A nanobody against a DUF721 domain-containing protein

The target is a DUF721 domain-containing protein from Chitinophagaceae, possibly one domain of a longer chain. The site is mostly helical and mixes hydrophobic, polar and charged side chains.

Target sequence: MNSEMNMGEAMQAFLNKSKLKKGIQAQQLTEVWENMMGKTVARYTEKLQLVNHTLFISTHVAPLRHELMYQRETIMQRVNEILGADTVKEVVIR

Starting nanobody: QVQLVESGGGLVQPGGSLRLSCAASGFTFSDHYMSWVRQAPGEGFEWVSSIYVNGGKYDGDSAKGRFTTSRDDAKNTLYLQMSNLQPEDTGVYYCATWVIDSSGGLKPSWGQGTQVTVSS

Predicted structure:
């Protein structure tokens, strides 16, 4: 009848309804980014922010922005592998 | 001090293969995203491929289907296996990464490059 899957669904629904999900998702973004790019690049990434399916990646290092522009599609795919399909639909490098 | 040393370039005929190597030192290689870039004579730099810390890869348009990037973290070495080479692949190939300089700023670092020449 009701099972651990139903408990898991209830926990996920709670996280989705609360501002707590924004904090957990931000932590997951930071971990994914560091695991992709390494600690050095991650340290010089000023902001990672997911807003309405758009992932914003901000850095003050212009040559790094130019390099990341080529990788936007790959970045989207890798983040969605961790956070779930269709979580990110666009990547913007600032 | 950070050092990147590319090797394995040479003269090959169209359709040929080469394996490039990049020996890295002066930083924790396993913590660094690594890239291959190239420059043809008289042209700007073209980004060839990258390999992420956790093994994912990005291949530029010129590399898709023909080149395979890999890394051996135990040997601090980045590789580029190139196949079906064509004259337009001629150029100097560099491995590159991002490092923190003495002022605390993030900047790219690359080696001297290795020449690849594809000619009949």

All structures and binding effects here come from computational prediction, not laboratory measurement. Each candidate mutates the reference, the best nanobody so far, and is compared with it; its mutations are kept only if it becomes the reference. Both chains are numbered sequentially, without antibody-specific numbering.

Candidate 1. The starting nanobody has no reliable pose, so Tyr52 and Tyr58 in its CDR2 have no assignable contacts. What do Y52N and Y58F do? Prediction: binding is weaker. The pose remains uncertain, leaving no contacts to explain why.

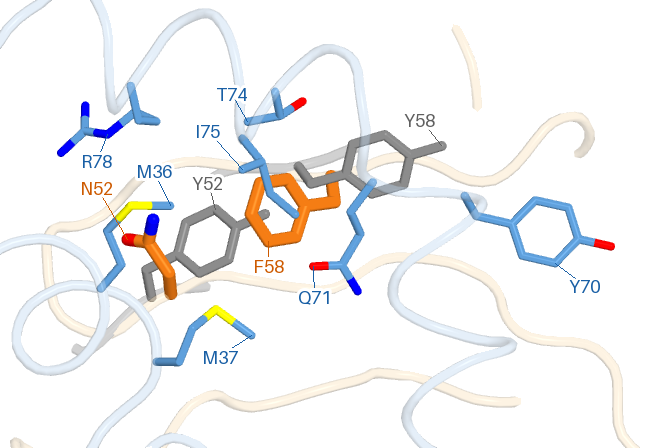
Y52N and Y58F with target Met36, Tyr70, Gln71 and Thr74; close-ups show old side chains in gray, new ones in orange and target residues in blue. Throughout, dashed lines are the polar contacts of just the one model drawn; only those that persist from model to model count as bonds in the text.

Candidate 2. Pro108 in CDR3 likewise has no defined partner. How does P108R fare? Prediction: binding is much stronger, and this becomes the reference. A confident pose appears, with Arg108 forming a salt bridge to target Glu67. The charge pair probably anchors the loop, though removing proline's backbone constraint may also help.

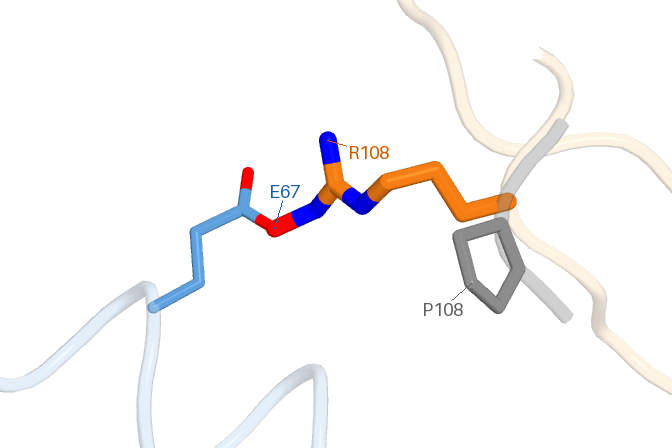
P108R with target Glu67.

Candidate 3. Tyr52 packs against target Met36, Met37 and Thr74 and hydrogen-bonds to Gln71, while Leu106 in CDR3 rests on target Tyr44 and Val61. What follows from Y52W with L106G? Prediction: binding is far weaker, and the pose becomes unreliable. Either tryptophan's bulk or the loss of leucine's hydrophobic surface could be responsible.

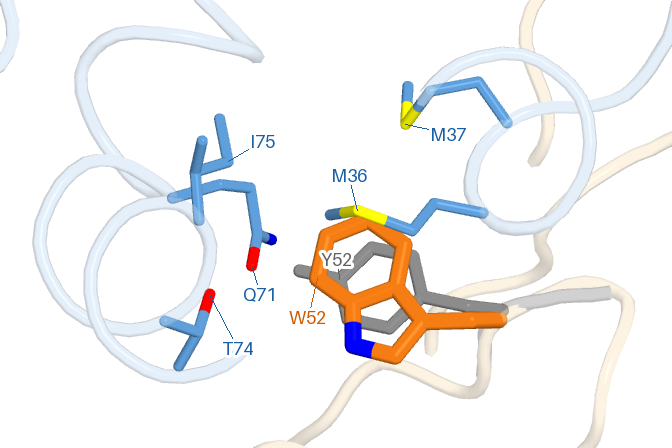
Y52W with target Met36, Met37, Gln71 and Thr74.

Candidate 4. What does Y52I alone do to that tyrosine's packing and its bond to target Gln71? Prediction: binding is much weaker, with no dependable pose. Isoleucine has neither ring nor hydroxyl, so hydrophobicity alone seems insufficient here.

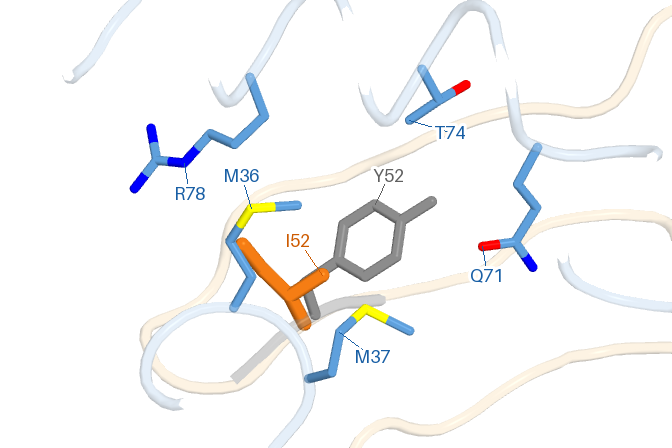
Y52I with target Met36, Met37, Gln71 and Thr74.

Candidate 5. Tyr33 in CDR1 packs against target Met37, Glu67 and Gln71, hydrogen-bonding to the last two, and Arg108 pairs with the same glutamate. What about Y33P with R108P? Prediction: binding weakens greatly and the pose is unresolved. Two partners of target Glu67 disappear together, so their effects cannot be separated.

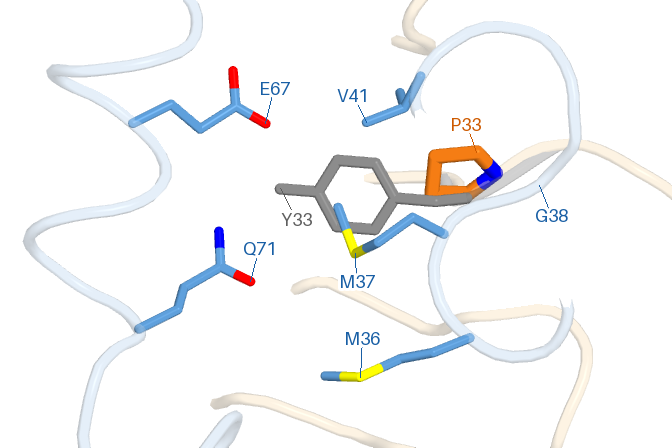
Y33P, overlaid on the earlier design's pose, with target Met37, Glu67 and Gln71.

Candidate 6. Tyr33 holds target Met37, Glu67 and Gln71, and Ile100 in CDR3 lies against target Thr40, Arg43 and Tyr44. How do Y33D and I100G compare? Prediction: far weaker binding, without a settled pose. Aspartate may repel target Glu67, and glycine offers no side chain for packing; either could matter.

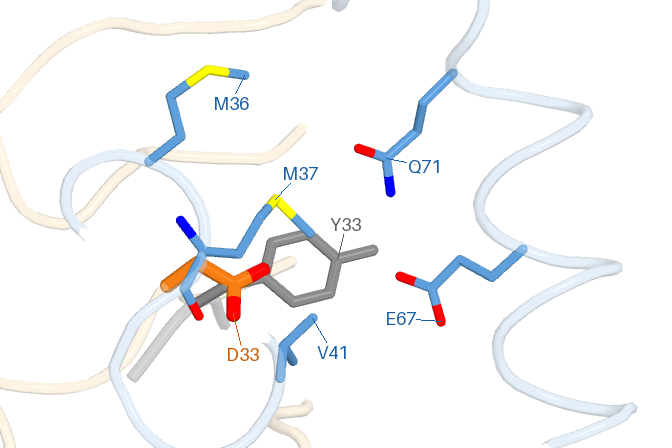
Y33D with target Met37, Glu67 and Gln71.

Candidate 7. Asp31 in CDR1 grazes target Met37, Gly38 and Lys39, while Tyr58 packs against target Tyr70, Gln71 and Thr74. What do D31E and Y58A bring? Prediction: binding is stronger, and both mutations enter the reference. Glu31 stays peripheral, and Ala58 still meets target Gln71 and Thr74. The nanobody's framework Trp47 shifts from target Glu67 to Tyr70 and Gln71, and its Ser35 gains a hydrogen bond to target Glu67. Alanine may make room for this fit, but neither mutation is tested alone.

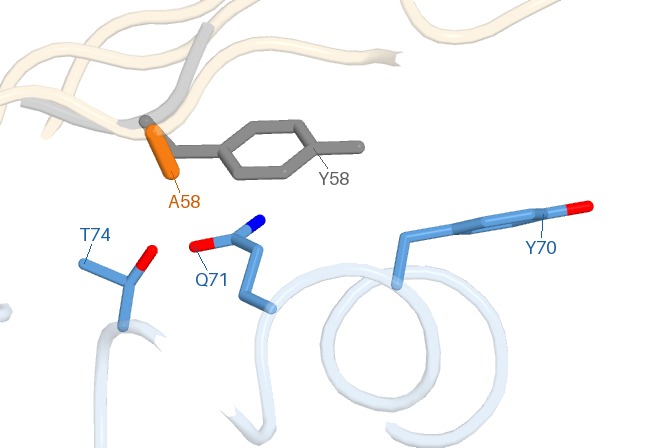
Y58A with target Tyr70, Gln71 and Thr74.

Candidate 8. Tyr52 now packs against target Arg78 as well as Met36, Met37 and Thr74, and still bonds to Gln71. What is the effect of Y52H? Prediction: binding is weaker. His52 keeps the hydrogen bond but packs only against target Met36, suggesting that the smaller ring covers too little surface.

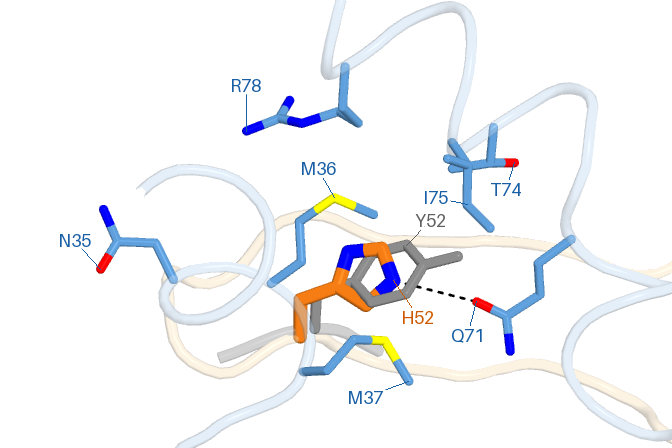
Y52H with target Met36, Met37, Gln71, Thr74 and Arg78.

Candidate 9. Y52F removes only the hydroxyl from this tyrosine, a partner of target Gln71. What results? Prediction: much weaker binding. Phe52 retains target Met36, Met37 and Thr74 but loses Arg78 and the Gln71 bond, and the nanobody's Ser35 releases target Glu67. Taken with histidine, this implies that the position needs both a large ring and a polar tip.

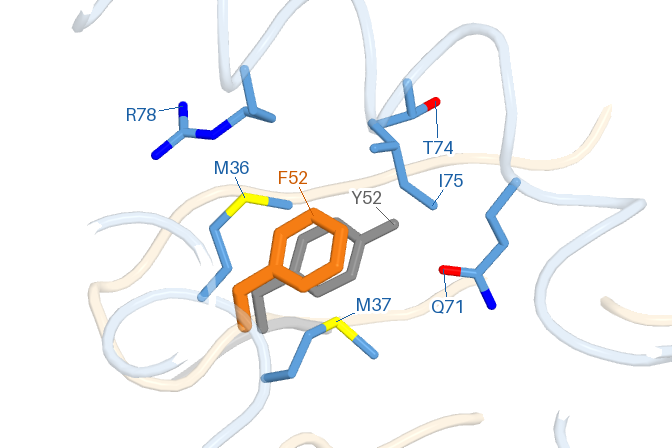
Y52F with target Met36, Met37, Gln71 and Thr74.

Candidate 10. Ile100 touches target Thr40, Arg43 and Tyr44. How does I100Y fare? Prediction: binding is essentially unchanged, and the reference stays. Tyr100 meets the same residues, so this spot apparently accepts extra bulk without rewarding it.

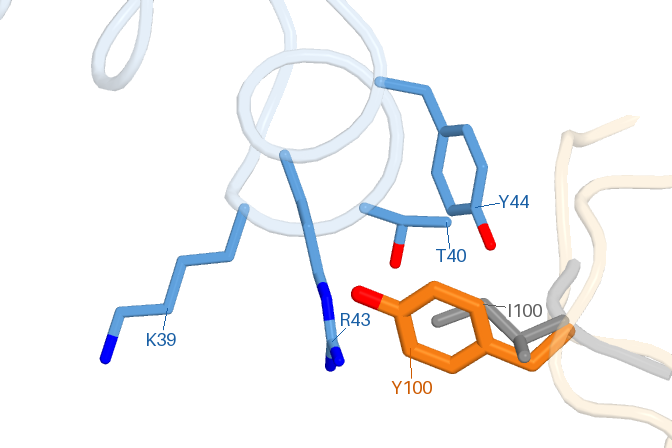
I100Y with target Thr40, Arg43 and Tyr44.

Candidate 11. Tyr33 packs against target Met37 and bonds to Glu67 and Gln71. What does Y33D do by itself? Prediction: binding becomes far weaker. Asp33 touches only target Met37. Losing the ring and its hydrogen bonds probably explains this, perhaps compounded by negative charge near target Glu67.

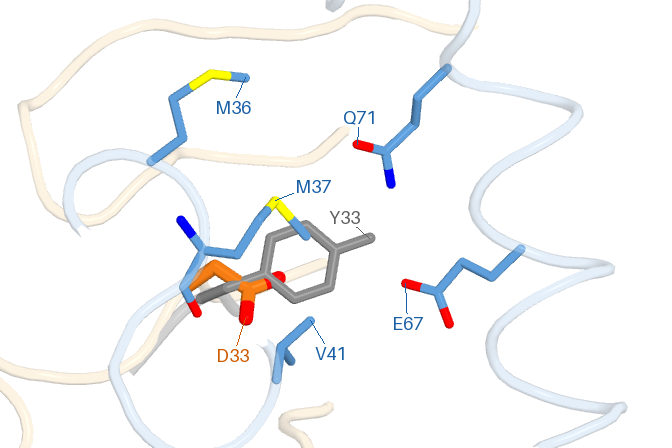
Y33D with target Met37, Glu67 and Gln71.

Candidate 12. Tyr52 bonds to target Gln71, and Asn54 in CDR2 packs against target Asn35 and hydrogen-bonds to its backbone. What follows from Y52F with N54A? Prediction: binding is again much weaker. Ala54 keeps the packing and a backbone-to-backbone bond, while Phe52 loses target Gln71 and Arg78. Y52F, costly alone, could account for the result.

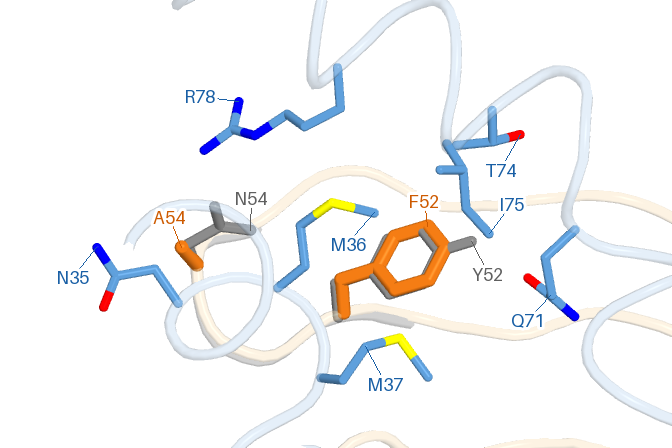
Y52F and N54A with target Asn35, Met36, Gln71 and Arg78.

Candidate 13. Lys57 in CDR2 brushes target Thr74, and Ile100 lies against target Thr40, Arg43 and Tyr44. What about K57T with I100V? Prediction: stronger binding, and both mutations join the reference. Thr57 remains marginal, Val100 touches only target Tyr44, and target Glu67 exchanges the nanobody's Trp98 for Trp47. These contacts neither explain the gain nor single out one mutation.

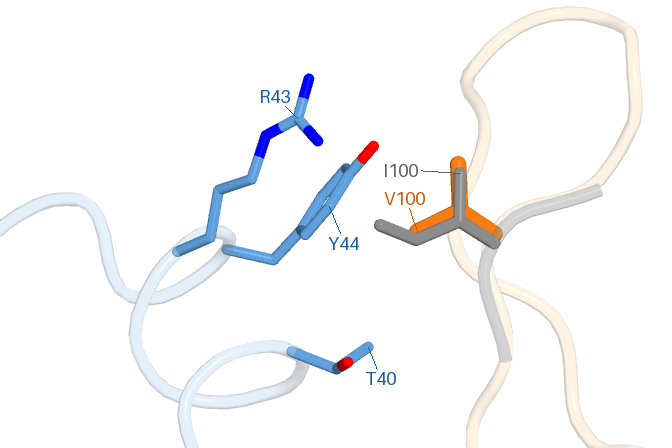
I100V with target Thr40, Arg43 and Tyr44.

Candidate 14. Asn54 shares a backbone hydrogen bond with target Asn35, packs against Asn35 and Met36, and bonds to Arg78. What does N54G do? Prediction: binding is about the same, so the reference stands. Gly54 makes no lasting contact, and neighboring Gly55 loses its backbone bond to target Arg78. These interactions seem to contribute little overall.

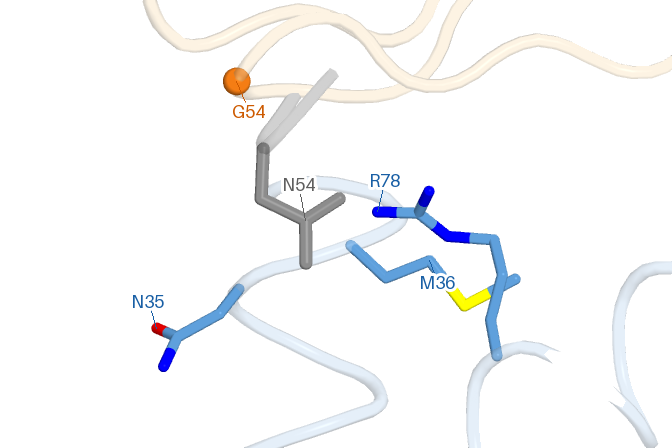
N54G with target Asn35, Met36 and Arg78.

Candidate 15. Ala58 sits against target Gln71 and Thr74. How does A58Q compare? Prediction: binding is far weaker. Gln58 gains a hydrogen bond to target Thr74 but leaves Gln71, and the nanobody's Trp98 replaces Trp47 at target Glu67. The longer side chain may disturb a close fit at a cost its new bond cannot repay.

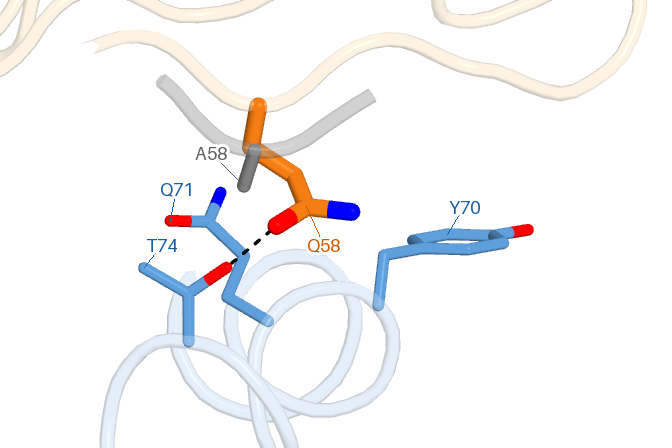
A58Q with target Tyr70, Gln71 and Thr74.

Candidate 16. Tyr33 engages target Met37, Glu67 and Gln71, and Leu106 covers target Tyr44 and Val61. What do Y33L and L106E produce? Prediction: weaker binding. Leu33 keeps only target Met37, and Glu106, a charge facing a largely hydrophobic patch, finds no steady partner. The nanobody's Ser50 picks up bonds to target Glu67 and Gln71, perhaps partly compensating. Either mutation could cause the decline.

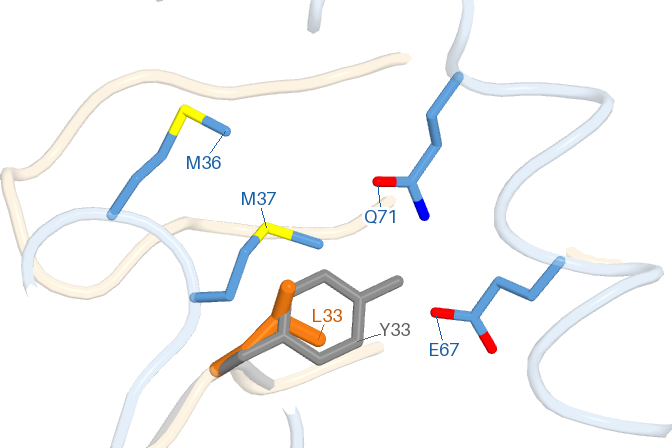
Y33L with target Met37, Glu67 and Gln71.

Candidate 17. Gly56 in CDR2 skims target Arg78, and Ala58 meets target Gln71 and Thr74. What happens with G56D and A58K? Prediction: binding is weaker. Asp56 hardly reaches target Arg78. Lys58 forms a salt bridge with target Glu73, but Trp47 loses target Glu67 and Gln71. A long side chain at 58 may again unsettle the packing, although the lost glycine could also contribute.

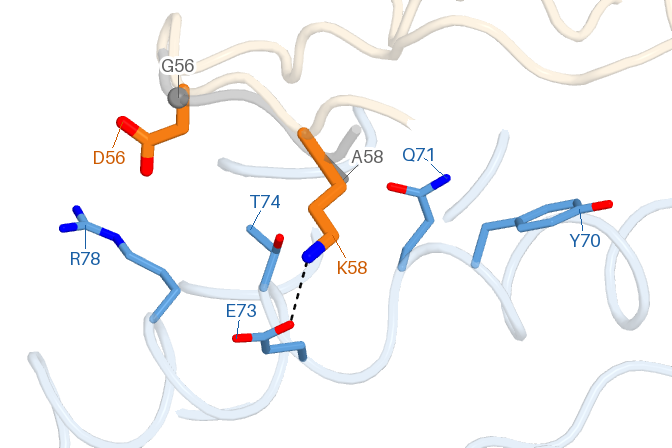
A58K and G56D with target Gln71, Glu73, Thr74 and Arg78.

Candidate 18. Asn54 contacts target Asn35, Met36 and Arg78. What is the effect of N54S? Prediction: no appreciable change in binding, and the reference is retained. Ser54 packs against target Asn35 and bonds to its backbone but gives up the other two. As with glycine, the asparagine side chain appears dispensable.

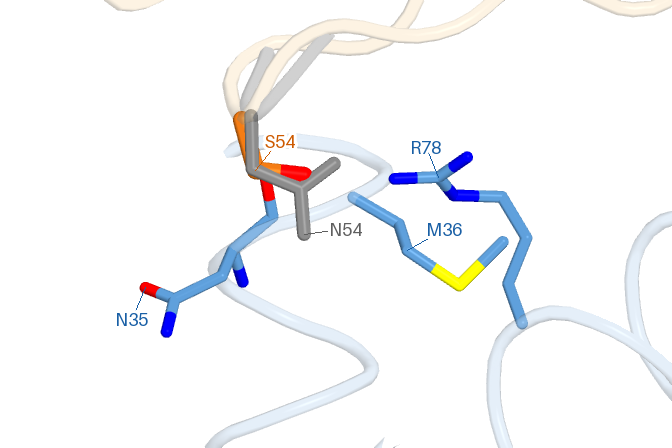
N54S with target Asn35, Met36 and Arg78.

Candidate 19. Val53 in CDR2 packs against target Met36 and shares a backbone bond with it, while Trp98 in CDR3 covers target Val41, Pro63 and Leu64. How do V53N and W98M fare? Prediction: binding is much weaker. Asn53 keeps the backbone bond but packs against target Gly38 instead, and Met98 loses target Val41. Reduced hydrophobic packing at either position is a plausible cause.

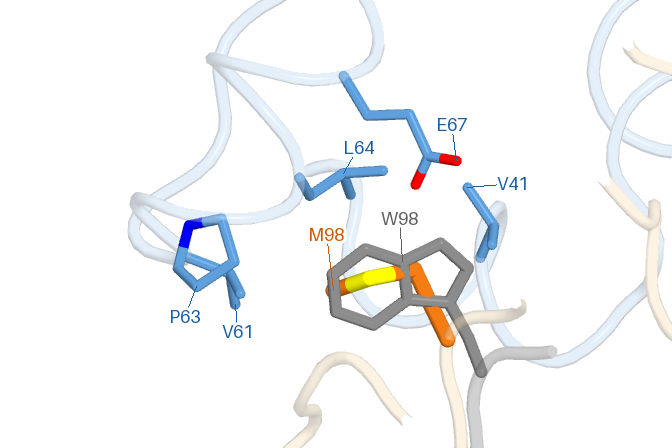
W98M with target Val41, Pro63 and Leu64.

The best design overall is candidate 13, carrying D31E, K57T, Y58A, I100V and P108R. Its modelled interface is confident, and its predicted binding is far stronger than at the start.

Final nanobody: QVQLVESGGGLVQPGGSLRLSCAASGFTFSEHYMSWVRQAPGEGFEWVSSIYVNGGTADGDSAKGRFTTSRDDAKNTLYLQMSNLQPEDTGVYYCATWVVDSSGGLKRSWGQGTQVTVSS

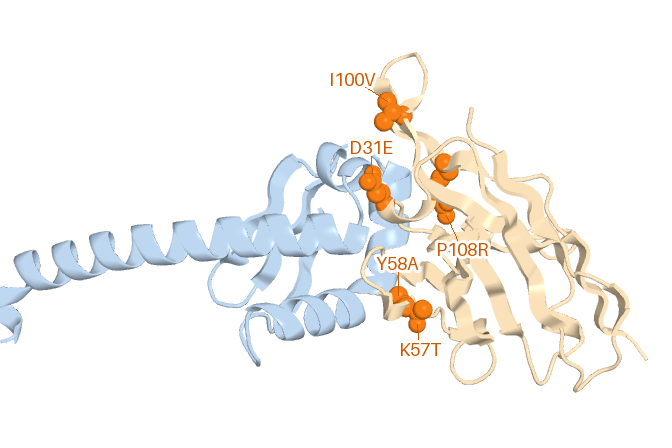
The final complex, with the target pale blue, the nanobody pale orange and side chains that differ from the start as orange spheres.

Against this target, the predictions favor a binder that surrounds target Glu67 and Gln71 with complementary groups: arginine at 108 for the salt bridge, and tyrosines at 33 and 52 to combine ring packing with hydrogen bonding. The nanobody's Ser35 and Trp47 support this center in the model. Hydrophobic Val53, Trp98 and Leu106 cover target Met36, Val41, Pro63, Leu64, Tyr44 and Val61 and look worth keeping, though each is mutated only alongside another position.

The predictions also favor a small residue at 58, while 54 tolerates glycine or serine and 100 accepts several hydrophobic sizes. They argue against replacing either central tyrosine, putting aspartate at 33 near target Glu67, or lengthening residue 58 to gain a polar contact.